Q: The target is a LytTR family transcriptional regulator from Chitinophagaceae: MLKPFFVYQNKILIRINPEELVCLVAEKNYTKLFLTHKRYYLVRSTLTGILKKLPPEMFIKVHRAYAVSIFFMDKVDRDQLEIGGQSVPISRRYYTSVIEQLNIIE

The starting binder is a nanobody, numbered sequentially along its chain: QVQLQESGGGLVQAGGSLRLSCAASGRTSSIYAYGWFRKAPGKEREFVAAINLSSGSTYYADSVKGRFAFSRDNAKNTVYLQMNSLKPEDTAVYYCVARVVKSDSPFPFDVKLYWGQGTQVTVSS

Predicted complex (target, then binder):
């Protein structure tokens, strides 16, 4: 189920639809949520905290600082993946769990 | 710009099958992936299936694994969702979505989604 979630931006709640969420990037005091159509939000929450509100079958933590939507993943290598022509690192610690979550056809 | 047209929806008895089609037009060479989502009355939108065109990888929601299959026609720009062993809980409007990547953009992760108008699937018990 793709339940929308809400984040505060200047005391106003903003609705976010998970199907539009591409990548989450942990920063020092914020997590940056990149959405489709050139949108992003800075959220005062940890990457792990935000992931608890997201469908676990659709969002994968691939690095201590990165989580990605499976719908937007293009290529997956041992140490990186591509989303929209950009590389996102995959740490060795997360690689096995990433591969196990993918529907690989041989 | 990309335009999507779904077809193949209808009324079917439980245990039956339907095949949905999604025909793309416009700047179709920029499409990198297709997906299917569904929306039932009183429920949130739900991911169903996706295909990445460069790798051929397919992805399915747990609720449809083993029953639904994504495929592409040899005629380019059309994808299908084969739905077998249909259940009343599969009743929904099914939407095709196309993912387009803007490779020349200075904005990180510049991706656009284009949605079809939807096609109704109704599964009677």
């Amino acid at each position: 189920m793709l339940k929308p979630f809400f984040v505060y931006q200047n005391k106003i709640l903003i609705r976010i639809n998970p199907e539009e969420l591409v990548c989450l990037v942990a920063e020092k005091n914020y997590t940056k949520l990149f959405l489709t159509h050139k949108r992003y939000y800075l959220v005062r929450s940890t990457l792990t905290g935000i992931l608890k509100k997201l469908p676990p079958e659709m969002f994968i933590k691939v690095h201590r600082a990165y989580a990605v939507s499976i719908f937007f993943m293009d290529k997956v290598d041992r140490d990186q993946l591509e989303i929209g022509g950009q590389s996102v690192p995959i740490s060795r610690r997360y690689y096995t769990s990433v591969i196990e979550q993918l529907n690989i056809i041989e | 710009q990309v335009q999507l047209q779904e077809s193949g929806g209808g009324l079917v008895q439980a245990g039956g099958s339907l095949r949905l089609s999604c025909a793309a037009s416009g700047r179709t060479s920029s499409i990198y992936a297709y997906g299917w989502f569904r929306k039932a009355p009183g429920k949130e939108r739900e991911f169903v299936a996706a295909i990445n065109l460069s790798s051929g990888s397919t992805y399915y929601a747990d609720s449809v694994k083993g029953r639904f299959a994504f495929s592409r026609d040899n005629a380019k720009n059309t994808v299908y969702l084969q739905m077998n062993s249909l259940k009343p809980e599969d009743t929904a409007v099914y939407y095709c979505v196309a993912r387009v990547v803007k490779s020349d953009s200075p904005f990180p992760f510049d991706v656009k989604l284009y949605w079809g108008q939807g096609t109704q699937v109704t599964v009677s018990s």

Where do they meet?

A: The binder's framework lies against the target's N-terminus and E19. CDR2 and CDR3 flank the target's stretch from I70 to D74, and CDR3 extends over target F34, H37 and their neighbors. Every structure and binding outcome here comes from computation rather than measurement.

Q: The first variant changes R to V at position 99 and K to N at position 112, both in CDR3. R99 hydrogen-bonds to the backbone of target F71 and F72 and salt-bridges to D74; K112 rests against target H37. Does this reduce affinity?

A: No, predicted affinity increases, making this the current lead. V99 sits against both phenylalanines, and N112 adds a hydrogen bond to target H37. A small hydrophobic residue may suit that aromatic patch, though either substitution could be responsible.

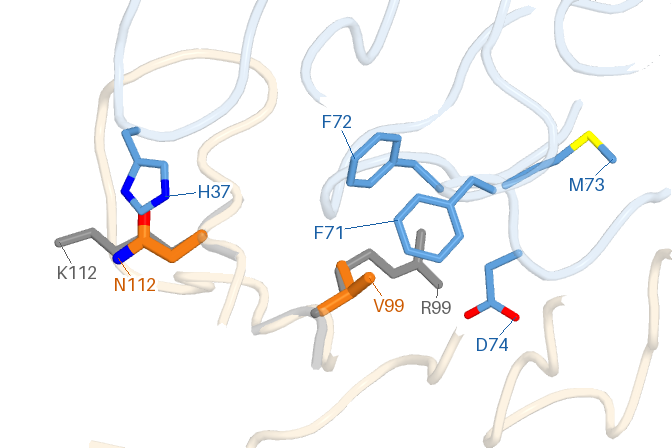
R to V at position 99 and K to N at position 112 near target H37, F71, F72 and D74, with old side chains gray, new ones orange and target residues blue. Only one of the repeated predictions is pictured each time, with dashes for its possible hydrogen bonds; only those that persist from model to model count as bonds in the text.

Q: Predict the consequence of reverting N to K at position 112, where asparagine hydrogen-bonds to target H37.

A: Probably no change in engagement, so the lead keeps N112. Lysine touches H37 without the hydrogen bond, which suggests V99 supplied the earlier gain.

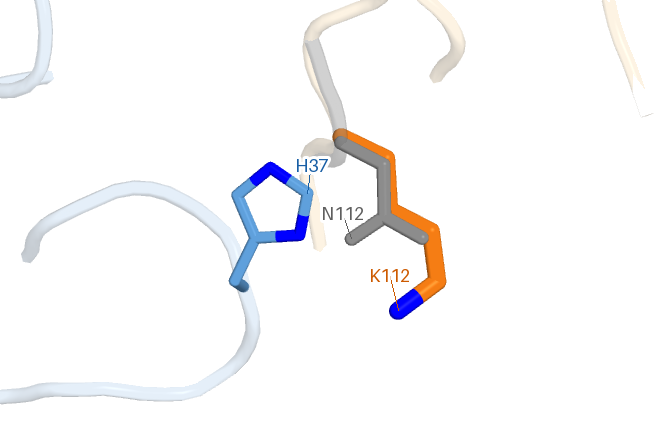
N to K at position 112, beside target H37.

Q: V111 in CDR3 touches target T36, F72 and G84 and pairs backbones with H37. Would you expect V to T at position 111 to loosen the hold?

A: No, the modelled hold is unchanged, and the lead stands. Threonine keeps the backbone bond and the F72 contact, perhaps the parts that matter.

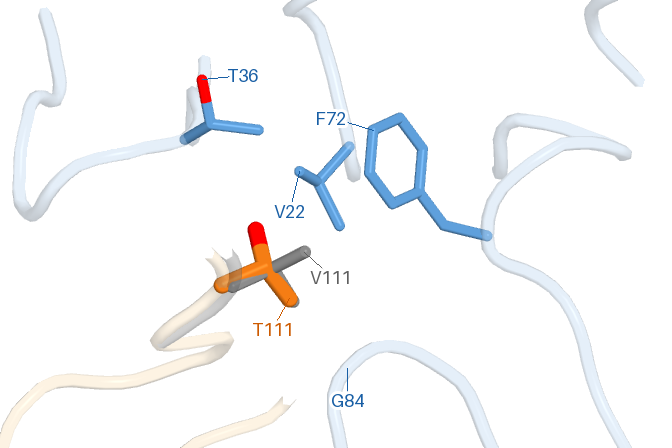
V to T at position 111, among target V22, T36, F72 and G84.

Q: F107 in CDR3 lies across target F34, K38, R39 and Y40. Assess whether F to A at position 107 damages binding.

A: It doesn't; predicted binding is stable, and the lead keeps F107. Alanine reaches only K38, so the ring's broad contact apparently contributes little.

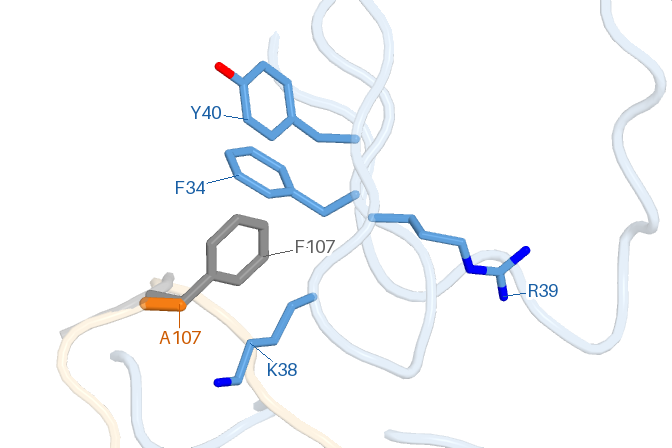
F to A at position 107, facing target F34, K38, R39 and Y40.

Q: In CDR2, S55 grazes target D74 and K75, while Y59 leans on target I70 and L102. Does S to G at position 55 with Y to N at position 59 reduce affinity?

A: No, computed affinity seems steady, and neither is kept. G55 brushes target D74 and N59 brushes target N103. The tyrosine's packing looks dispensable.

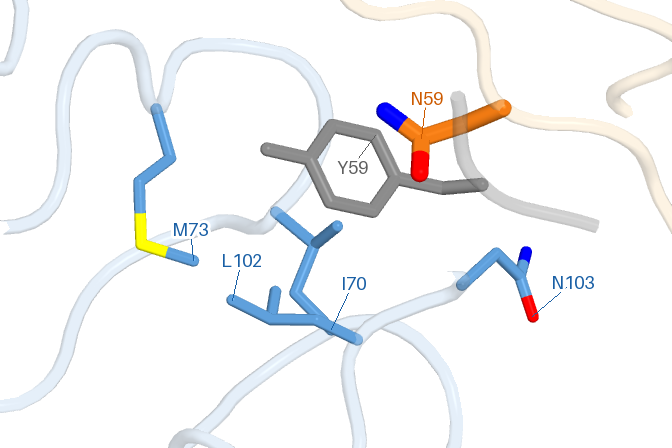
Y to N at position 59, near target I70, L102 and N103.

Q: T58 in CDR2 only skims target N103. Predict the consequence of T to I at position 58.

A: Probably no change in engagement, so the lead stays. Isoleucine skims the same residue, apparently finding little surface to bury.

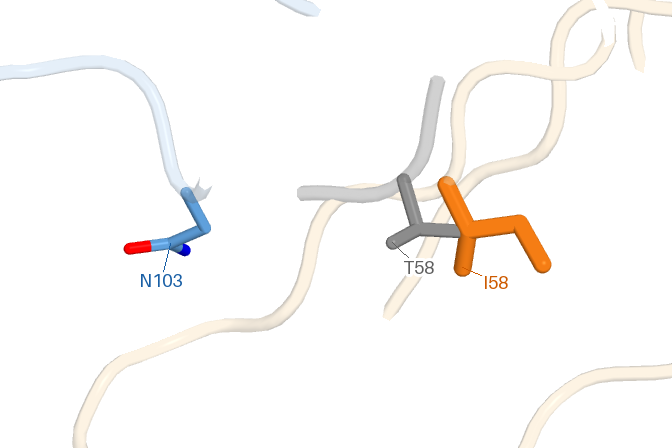
T to I at position 58, near target N103.

Q: N52 in CDR2 hydrogen-bonds to target D74 and the backbone of M73. Would you expect N to R at position 52 to loosen the hold?

A: No, it is predicted to tighten it, and this becomes the current lead. Arginine gives up the D74 bond but engages the backbone of target I70 as well as M73. Its length and hydrogen-bond donors plausibly suit the exposed carbonyls there.

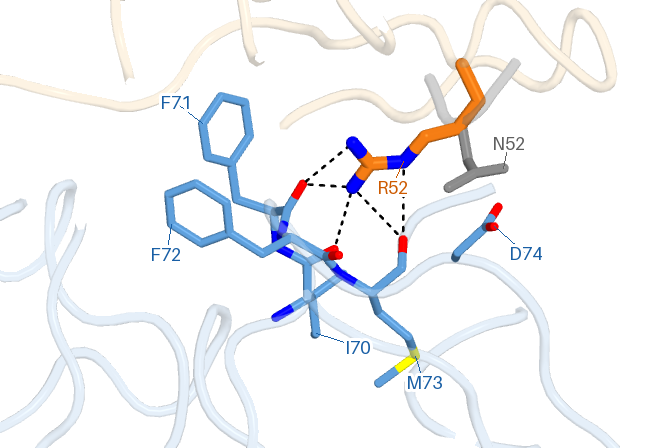
N to R at position 52, along target I70 to D74.

Q: D110 in CDR3 rests against target K38. Assess whether D to Y at position 110 damages binding.

A: It doesn't; modelled binding is stable, and D110 stays. Tyrosine touches target H37 as well as K38, but neither the added contact nor the lost charge seems important.

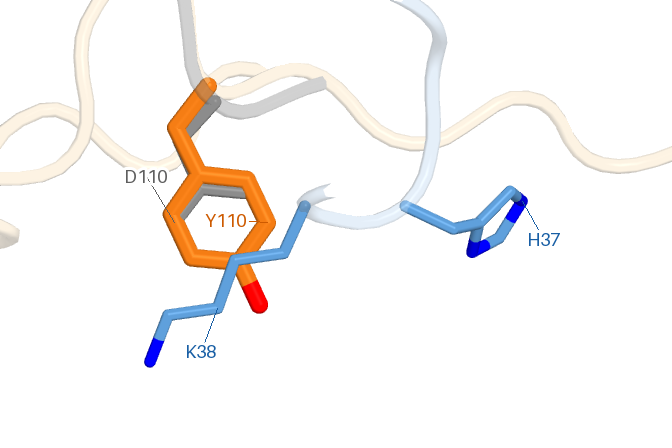
D to Y at position 110, beside target H37 and K38.

Q: Y32 in CDR1 lies against target D74. Does Y to N at position 32 reduce affinity?

A: No, predicted affinity increases, giving a new current lead. Asparagine makes no consistent contact with the target. Removing a bulky ring beside a carboxylate might help, but the contacts don't explain the gain.

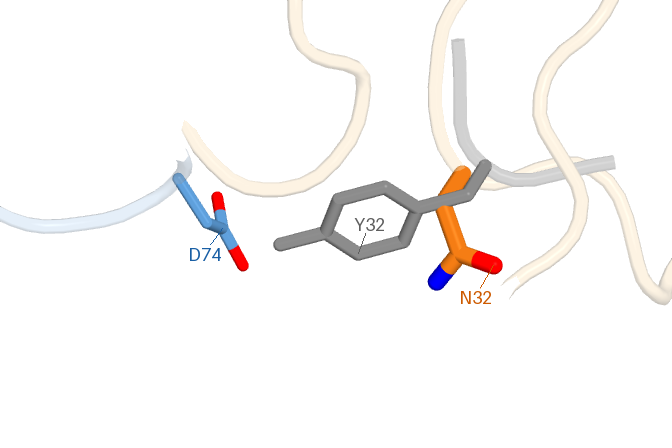
Y to N at position 32, near target D74.

Q: A50 in CDR2 touches target F71, and P108 in CDR3 touches target F34. Predict the consequence of A to V at position 50 with P to M at position 108.

A: Probably no change in engagement, so neither is adopted. V50 still meets F71 and M108 adds target Q86, while binder F107 loses most of its contacts. Gains and losses may cancel.

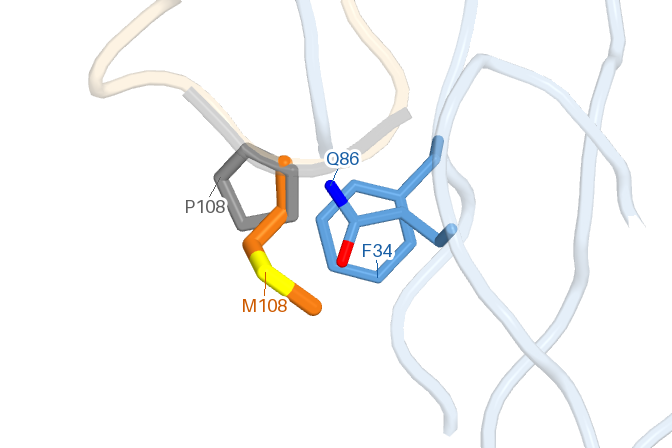
P to M at position 108, by target F34 and Q86.

Q: Y59 now touches target I70 and hydrogen-bonds to the backbone of target E57. Would you expect Y to S at position 59 to loosen the hold?

A: No, the computed hold is unchanged, and the lead stands. Serine merely grazes target N103, again suggesting that the tyrosine is optional.

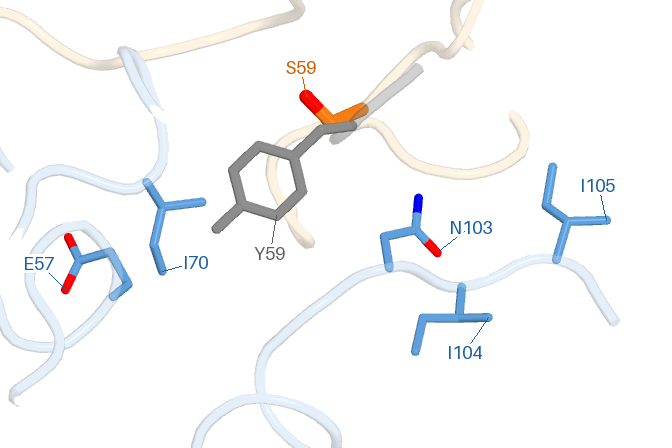
Y to S at position 59, near target E57, I70 and N103.

Q: S57 in CDR2 has no lasting target contact. Assess whether S to I at position 57 damages binding.

A: It doesn't; predicted binding is stable, and S57 stays. Isoleucine finds no regular partner either, so this position probably lies outside the interface.

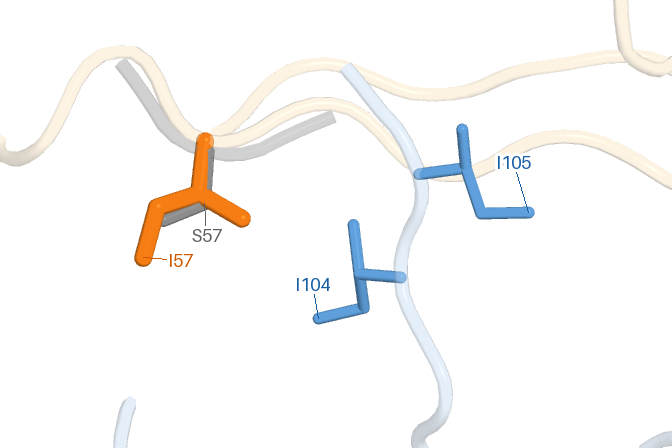
S to I at position 57, with target I104 and I105.

Q: T58 makes no consistent target contact in the current lead. Does T to V at position 58 reduce affinity?

A: No, modelled affinity seems steady, and the lead is unchanged. Valine brushes target I105 and E106, presumably too lightly to matter.

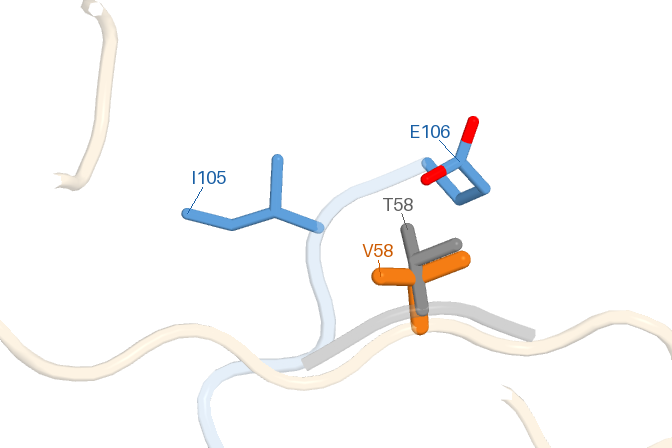
T to V at position 58, near target I105 and E106.

Q: R52 now bonds to the backbone of target I70, F71 and M73, while F107 covers target F34 and K38 to Y40. Predict the consequence of R to D at position 52 with F to E at position 107.

A: Probably much weaker engagement, so both are dropped. D52 loses those bonds and puts a negative charge near target D74, while E107 touches only K38. Since alanine was tolerated at 107, position 52 is the likelier cause, though neither change is isolated.

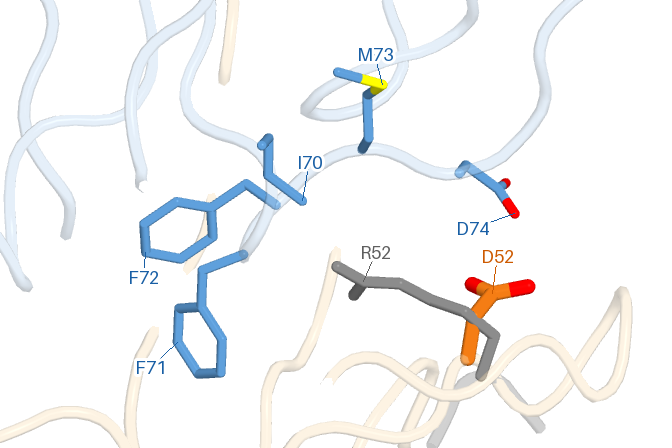
R to D at position 52, along target I70 to D74.

Q: F109 in CDR3 nestles among target C23, F34, I83, Q86 and V88. Would you expect F to I at position 109 to loosen the hold?

A: Yes, it is predicted to loosen, so F109 stays. Isoleucine picks up target V22 and G84 but loses I83 and V88. The smaller, branched side chain probably fills this hydrophobic pocket less well than a ring.

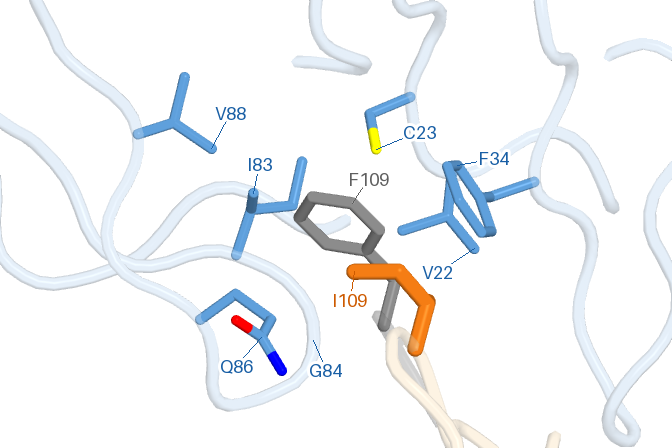
F to I at position 109, among target C23, F34, I83, Q86 and V88.

Q: G35 in CDR1 just grazes target F71, and F107 spans target F34 and K38 to Y40. Assess whether G to W at position 35 with F to L at position 107 damages binding.

A: It does; predicted binding suffers, and neither is kept. W35 presses against target F71 and F72, binder A50 loses F71, and L107 reaches only target K38. Given the tolerance for alanine at 107, crowding by tryptophan is the likelier, though unproven, explanation.

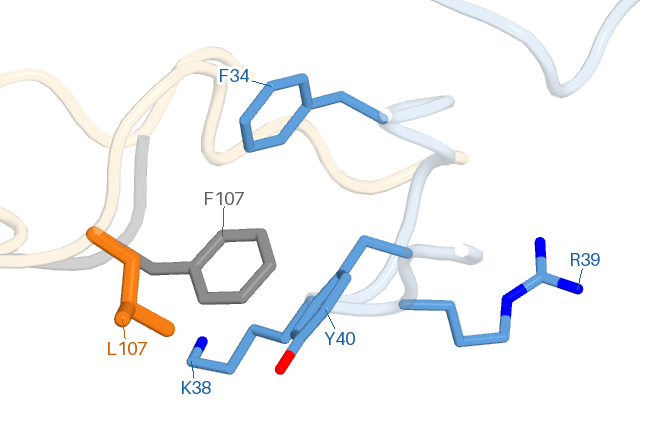
F to L at position 107, facing target F34, K38, R39 and Y40.

Q: Which design is best overall?

A: The lead carrying N32, R52, V99 and N112, predicted to bind far better than the start: QVQLQESGGGLVQAGGSLRLSCAASGRTSSINAYGWFRKAPGKEREFVAAIRLSSGSTYYADSVKGRFAFSRDNAKNTVYLQMNSLKPEDTAVYYCVAVVVKSDSPFPFDVNLYWGQGTQVTVSS

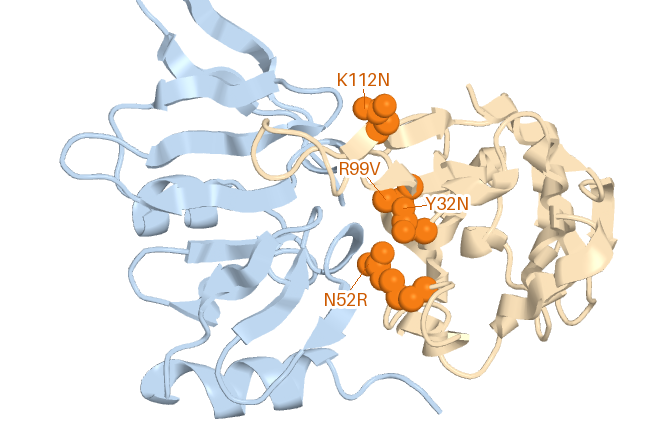
The final complex, with the target pale blue, the binder pale orange and side chains that differ from the start as orange spheres.

Q: What does this target want from a binder?

A: The predictions favor a compact hydrophobic residue at 99 against target F71 and F72, arginine at 52 bonding to the adjacent target backbone, and phenylalanine at 109 in the pocket by target I83 and V88. They also prefer asparagine to tyrosine at 32, for unclear reasons.

The modelled interface further rests on binder F37 and L113 against target F71, binder R45 paired with target E19, and backbone bonds from binder 111 and 113 to target H37, although only 111 was varied. Positions 55, 57 to 59, 107, 110 and 112 look permissive. The predictions argue against shrinking F109 and, less certainly, against an acid at 52 near target D74 or bulk at 35.